# Fitting a minibinder to a YokE-like PH domain

The target is a YokE-like PH domain-containing protein from Bacillota, possibly just one domain of it. Its site spreads across several strands and nearby loops, mixing aromatic and aliphatic side chains with charged ones.

Target sequence: MSLIAQHPYIKIERKVTSIEQYDIEHQRVIYLYTDKVVTQNRVFPMDDVMDFSFRKIADKGGILYLHTLKGVYTYTVKSSPEAFISAYRAYFK

Starting minibinder, 93 residues: DDEPEVNIDLPLGVYERAAREVLARFPEVDAEAVIREMRRRARGGRLTLRYLHEALYTVYLRQIRGLSRRERRRLKPIMVEIMRRIFELILEQ

A model of the two together, with the target as the first chain:
């Protein structure tokens, strides 16, 4: 198995107390291997992976969608994942 | 954990309208079979992305019976494109 590509994403955790709300930003990475996709909390066998798509929301960032046979997963990205998506499509399409 | 599957729970009619709009452009896939499989999976008149994907995959498996390996490879990208386009319409809700 080999690493083909990777892309940074974040997880925003909203903290709510009786007197305030604030956000904690966790830095994470999605990895594309020849046989799987690996995120902070999940491993997706490549046989389950259908596609990636990206919805731009800010100047450079947005939401990366991972489409699988059993559902859709989202990853908040601060930079365009175009290179990551292109690597997937070049290798598996 | 903190990266759960995204579940867009909407009235079945919203999913059916999106599916029909997309499938009209892809005569290779039996649109009525897709709608039937979506209806079979609806609960309380509502559907989710997981069940949309399951309906599409079920029709795909049915349609590849008796097809050559080359024909199966050609149909799979079409099904993925259909799934992605329906997803994009659902996001516009």
């Amino acid at each position: 198995m080999s690493l083909i590509a990777q892309h940074p994403y974040i997880k925003i955790e909203r903290k709510v107390t009786s007197i305030e709300q604030y956000d904690i930003e966790h830095q994470r990475v999605i990895y594309l291997y020849t046989d799987k996709v690996v995120t902070q909390n999940r491993v997706f066998p490549m046989d389950d992976v259908m596609d990636f798509s990206f919805r731009k929301i800010a100047d450079k960032g947005g939401i990366l969608y991972l489409h699988t046979l059993k559902g859709v997963y989202t990853y908040t990205v601060k930079s365009s994942p175009e290179a990551f998506i292109s690597a997937y499509r070049a290798y598996f399409k | 954990d903190d990266e759960p599957e995204v579940n867009i729970d909407l009235p079945l009619g919203v999913y059916e309208r999106a599916a029909r709009e997309v499938l009209a452009r892809f005569p290779e896939v039996d649109a009525e079979a897709v709608i039937r499989e979506m209806r079979r999976r609806a609960r309380g008149g509502r559907l989710t992305l997981r069940y949309l994907h399951e309906a599409l995959y079920t029709v795909y498996l049915r349609q590849i019976r008796g097809l050559s390996r080359r024909e199966r490879r050609r149909l799979k990208p079409i099904m993925v494109e259909i799934m992605r386009r329906i997803f994009e319409l659902i996001l516009e809700q």

All structures and changes in binding here are computed, not measured. Each candidate makes one or more edits to the incumbent, the best binder so far.

## The N-terminal loop and helix 3

Q: Candidate 1 combines D2E, V6I and L91K. Binder D2 forms a salt bridge with target R28, V6 pairs backbones with target V72, and L91, in helix 4, grazes target R55 and Y65. Better, worse or tie?

A: Far worse, by prediction. No reliable bound arrangement emerges, so contacts cannot show which edit is responsible.

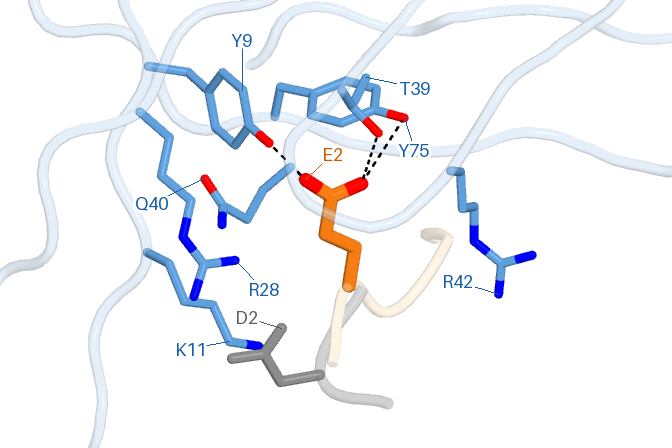
D2E near target K11, R28 and R42, with the old side chain gray, the new one orange and target residues blue. Here and below, any dashes link polar atoms that lie close in one sampled model; the text counts only contacts that most of the models share.

Q: Candidate 2 carries D1E, E5Q and H53R. In the binder's loop, D1 brushes target N41 and E5 rests on target Y73; in helix 3, H53 hydrogen-bonds to the backbone of target T68. Does affinity go up or down?

A: Sharply down, in the model, which cannot place the binder with confidence. Arginine may fit poorly near target K70, but its effect is not isolated.

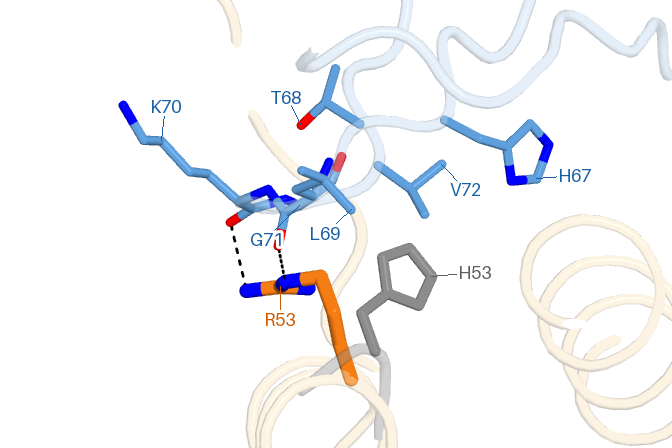
H53R beside target H67, T68 and K70.

## Helix 4 and the target's strands

Q: Candidate 3 is V80G, removing a helix 4 side chain that lies against target D51. Should it go into affinity maturation?

A: Yes; it is predicted to boost binding greatly, and this becomes the incumbent. Binder G80 only skims target M50 and D51. The binder's loop also shifts: P4 pairs backbones with target T74, while E3 gains target Y75 and loses its salt bridge to target R28. Valine probably crowds the charged D51, and removing it may let the binder settle.

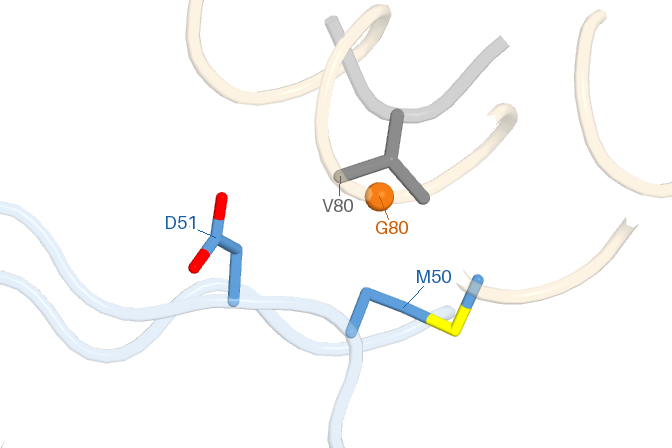
V80G opposite target M50 and D51.

Q: Candidate 4, M83E, replaces a helix 4 methionine that leans on target M50. Might it bind more poorly?

A: Yes, much poorer binding is expected. Binder E83 hydrogen-bonds to target H67 instead, which probably cannot repay the cost of partly burying a charge and losing a hydrophobic contact.

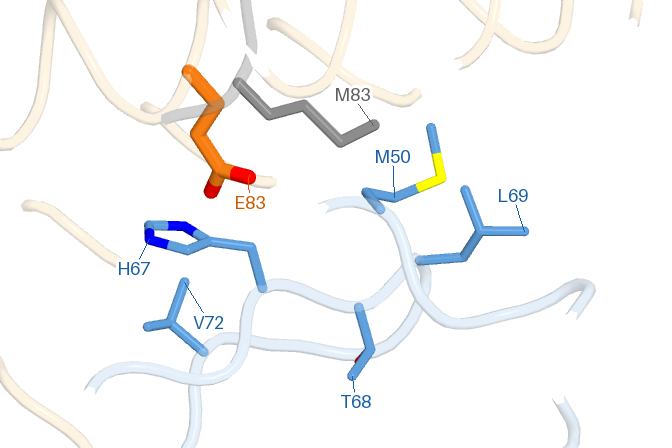
M83E among target M50, H67 and L69.

Q: Candidate 5 is P4I, at the loop proline whose backbone pairs with target T74. Which tag fits: better, worse or tie?

A: Worse, as modelled. Binder I4 keeps the pairing but loses an additional hydrogen bond to target T74. Proline's ring may help by holding the loop in a suitable shape.

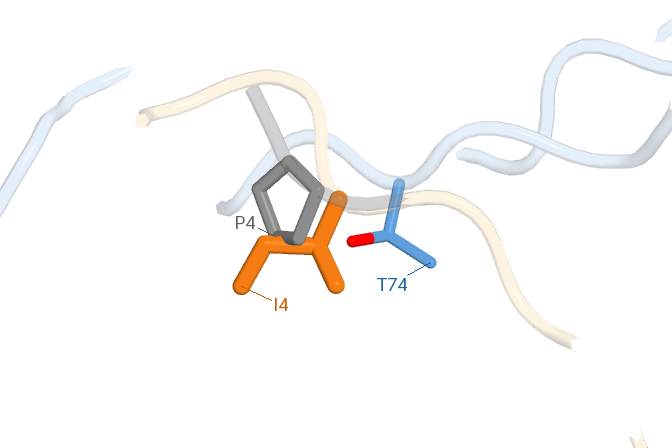
P4I next to target T74.

Q: Candidate 6 makes F87T in helix 4, where phenylalanine nestles against target Y65, H67 and V72. Which way would you say affinity moves?

A: Down, by a large predicted margin. Binder T87 retains only target H67, and P4 loses its pairing with target T74. Threonine seems too small to cover this patch.

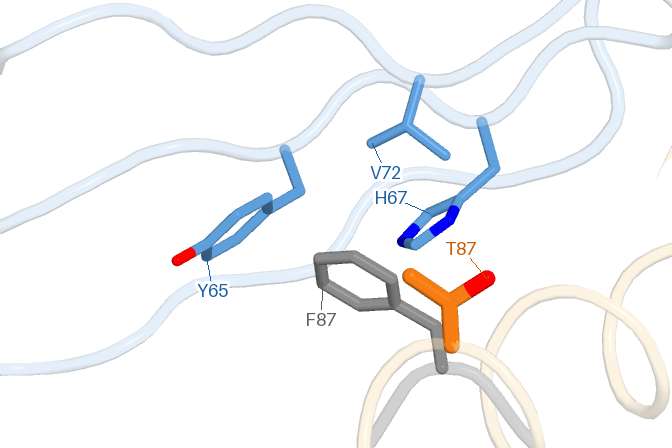
F87T facing target Y65, H67 and V72.

Q: Candidate 7 joins R25E, H53Y and P77E. Binder R25, in helix 1, has no lasting target contact; H53 meets target T68 and G71; P77, in helix 4, touches target K93. Is the set worth carrying forward?

A: No; it badly undermines computed binding. Binder Y53 sits against target L69, E77 hardly reaches target K93, and E25 stays clear. Binder E81 now approaches target D51, suggesting repulsion in a shifted pose, though no single edit can be blamed.

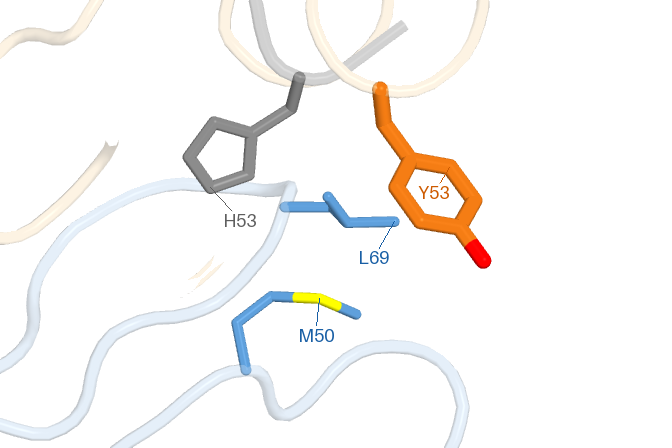
H53Y near target M50 and L69, with the old binder laid onto the new pose.

Q: Candidate 8, E88I, changes a helix 4 residue that only grazes target S53. Would you expect weaker binding?

A: Yes, weaker binding is predicted. Binder I88 makes no stable contact, and the distant D1 loses a salt bridge to target R42. The local contacts do not explain the decline.

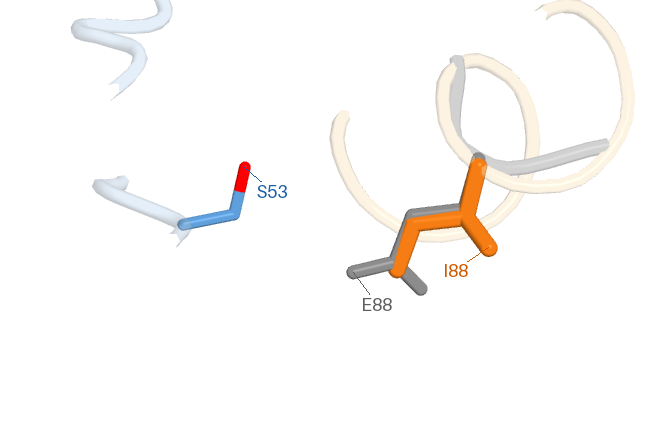
E88I near target S53.

## Polar edges and the aromatic patch

Q: Candidate 9 brings E3H, E5V and F87Y. Binder E3 hydrogen-bonds to target Y9, T39, Q40 and N41; E5 touches target Y73; F87 covers target Y65, H67 and V72. Is this better, worse or a tie?

A: Much worse, in the prediction. Binder Y87 keeps the same partners, but H3 merely brushes target Y73 and T74, and V5 moves to target V72. Losing the loop's hydrogen bonds is a plausible cause, although the tyrosine could also contribute.

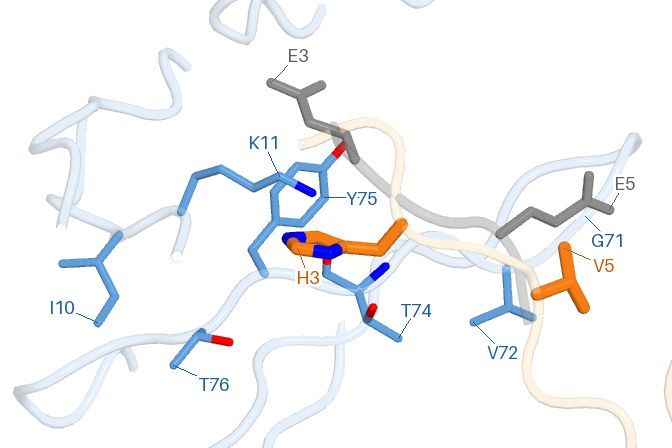
E3H and E5V near target V72, T74 and Y75.

Q: Candidate 10 is E3S alone, shortening that hydrogen-bonding glutamate, which also lies against target Y75. Does this push affinity up or down?

A: Neither, according to the model, so the incumbent stays. Binder S3 keeps target Y75 and hydrogen-bonds to target R42. A small polar residue apparently compensates without needing a charge.

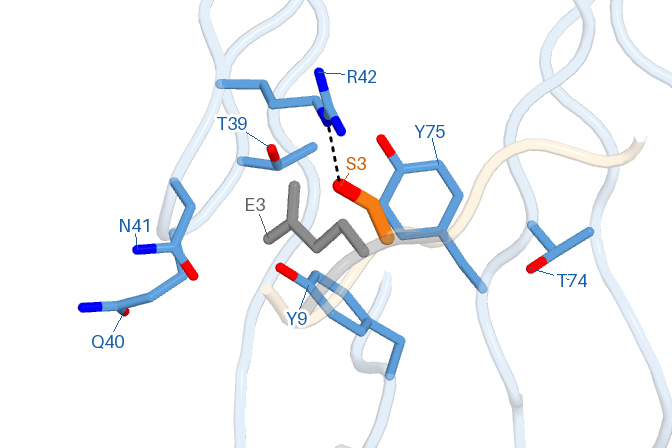
E3S among target T39, R42 and Y75.

Q: Candidate 11, F87R, puts arginine in place of the ring covering target Y65, H67 and V72. Does it belong in a maturation round?

A: No; predicted binding falls steeply, and the binder's placement becomes uncertain. Taken with F87T, this suggests the patch needs a broad, uncharged surface that a flexible cation cannot supply.

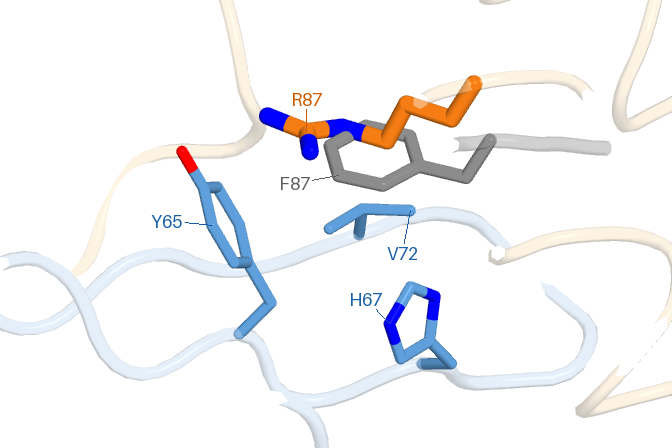
F87R beside target Y65, H67 and V72.

Q: Candidate 12 is K76E. This helix 4 lysine lies along target D47 and M50 and hydrogen-bonds to the backbone of target V49. Might binding suffer?

A: Yes, a large loss is expected. Binder E76 gives up those contacts and only grazes target K93. Glutamate cannot donate lysine's hydrogen bond, and target D47 probably repels it.

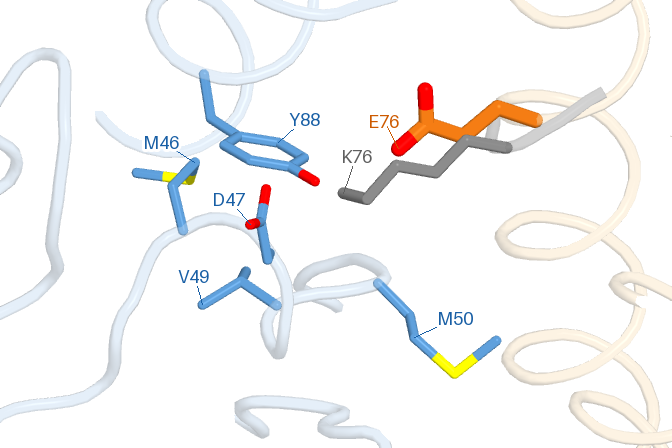
K76E near target D47, V49 and M50.

Q: Candidate 13, E3D, trims one methylene from the loop residue touching target Y9, T39, Q40, N41 and Y75. How would you label it: better, worse or tie?

A: Better, as computed, and it becomes the incumbent. Binder D3 hydrogen-bonds to target T39, N41 and Y75 and rests against target R42. The shorter side chain may position its carboxylate more neatly, with less flexibility to lose.

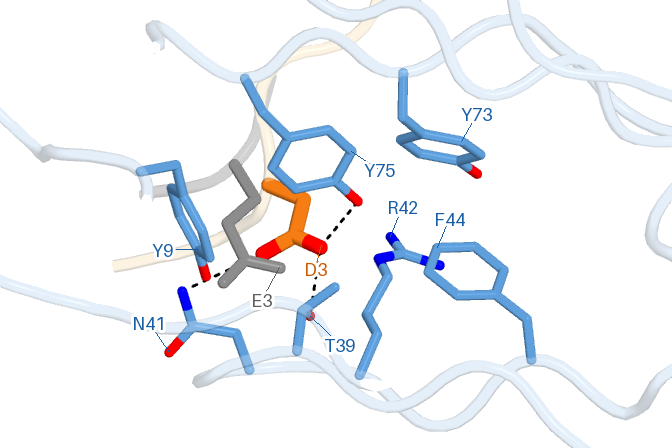
E3D among target T39, N41, R42 and Y75.

## Around target H67 and along the binder's loop

Q: Candidate 14 combines V6L, Y57G and R84L. Binder V6 touches target Y65, V72 and T74; Y57, in helix 3, rests on target L69; R84, in helix 4, forms a salt bridge with target D51 but sits near target R89. Up or down for affinity?

A: Up, the model predicts, and all three edits enter the incumbent. Binder L6 keeps target Y65 and the backbone pairing with target V72, G57 scarcely meets target L69, and L84 lies against target D51 and H67. Binder H53 also gains target H67 and V72, and Y60 gains target M50. Relief of arginine repulsion and closer seating of helix 3 may both help, but the credit belongs to the set.

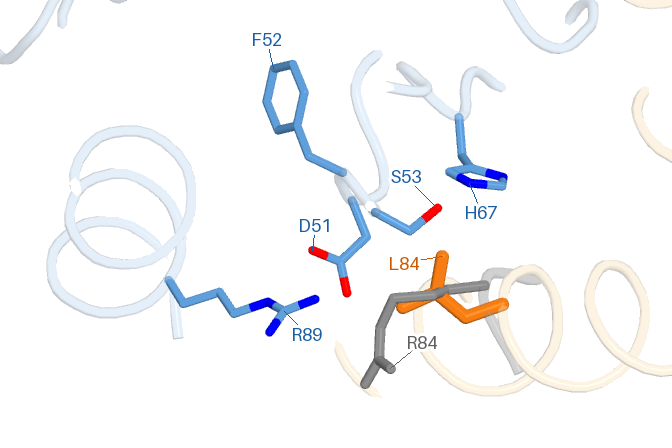
R84L near target D51, H67 and R89.

Q: Candidate 15, D2I, replaces a loop aspartate that now forms a salt bridge with target R42. Should maturation include it?

A: Optional; modelled binding is about the same, and the incumbent stands. Binder I2 lightly touches target K11 and N41, while D1 settles against target N41. The lost bridge may be worth little, as is common for exposed charge pairs.

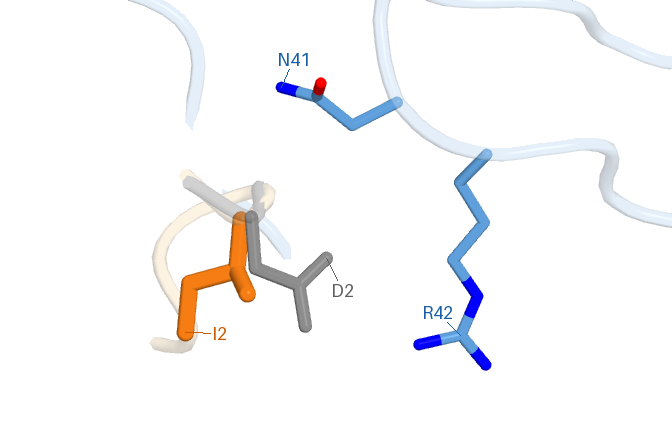
D2I beside target N41 and R42.

Q: Candidate 16 is H53Y alone. The histidine now contacts target H67, G71 and V72 and hydrogen-bonds to the backbone of target T68. Is poorer binding likely?

A: No; similar binding is expected, and the incumbent keeps histidine. Binder Y53 preserves the packing and hydrogen-bonds to target H67 instead, so either ring seems to fit. Candidate 7's decline may therefore reflect its other edits or its different background.

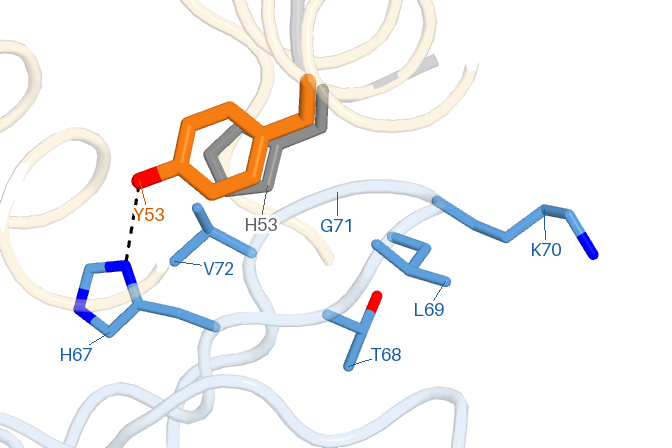
H53Y among target H67, G71 and V72.

Q: Candidate 17 groups L6V, L49V and H53Y. Binder L6 touches target Y65 and V72, L49 in helix 3 also meets target V72, and H53 contacts target H67, T68, G71 and V72. Your verdict: better, worse or tie?

A: A predicted tie, leaving the incumbent in place. Both binder valines contact target V72, and Y53 again bonds to target H67. Modest hydrophobic swaps seem tolerated here, hinting that V6L is not essential to candidate 14's gain.

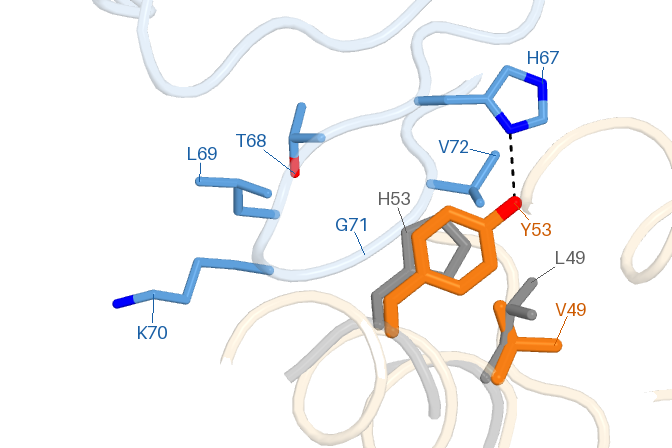
H53Y and L49V near target H67, K70 and V72.

Q: Candidate 18 carries D3H, E5N and L61Y. Binder D3 hydrogen-bonds to target T39 and Y75, E5 lies on target Y73, and L61 in helix 3 touches target L69. Do you think affinity rises or falls?

A: It falls a long way in the prediction, and no dependable complex results. Candidate 9 also has histidine at binder position 3, which casts suspicion on it, but neither candidate isolates that edit.

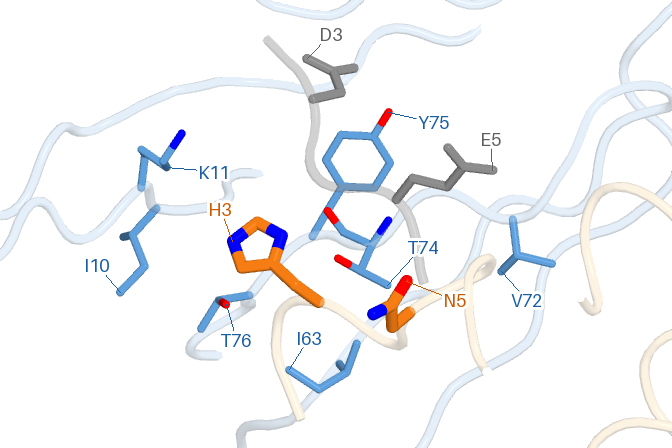
D3H and E5N near target T74 and Y75, with the variant laid onto the earlier design's pose.

## The whole interface

The best design is candidate 14, carrying V80G, E3D, V6L, Y57G and R84L. Its interface is confidently modelled, and it is predicted to bind far better than the start.

Final sequence: DDDPELNIDLPLGVYERAAREVLARFPEVDAEAVIREMRRRARGGRLTLRYLHEALGTVYLRQIRGLSRRERRRLKPIMGEIMLRIFELILEQ

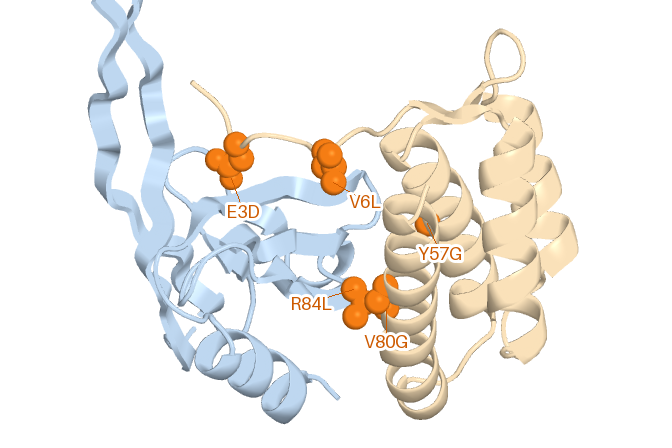
The final complex, target pale blue and binder pale orange, with side chains that differ from the start as orange spheres.

On binder helix 4, the predictions favor phenylalanine at 87 against target Y65 and H67, methionine at 83 against target M50, and lysine at 76 reaching the backbone of target M46 and V49. They prefer glycine to valine at 80, opposite target D51. Leucine at binder position 84 and glycine at 57 are supported only as part of a set.

In the binder's loop, they favor aspartate at 3 for hydrogen bonds to target T39 and Y75, with proline at 4 and leucine or valine at 6 pairing backbones with target T74 and V72. Binder position 2 can do without its charge, and position 53 in helix 3 accepts histidine or tyrosine.

The predictions argue against an acid at binder position 76 or 83, a small or positively charged residue at 87, isoleucine at 4 or 88 and, less certainly, histidine at 3.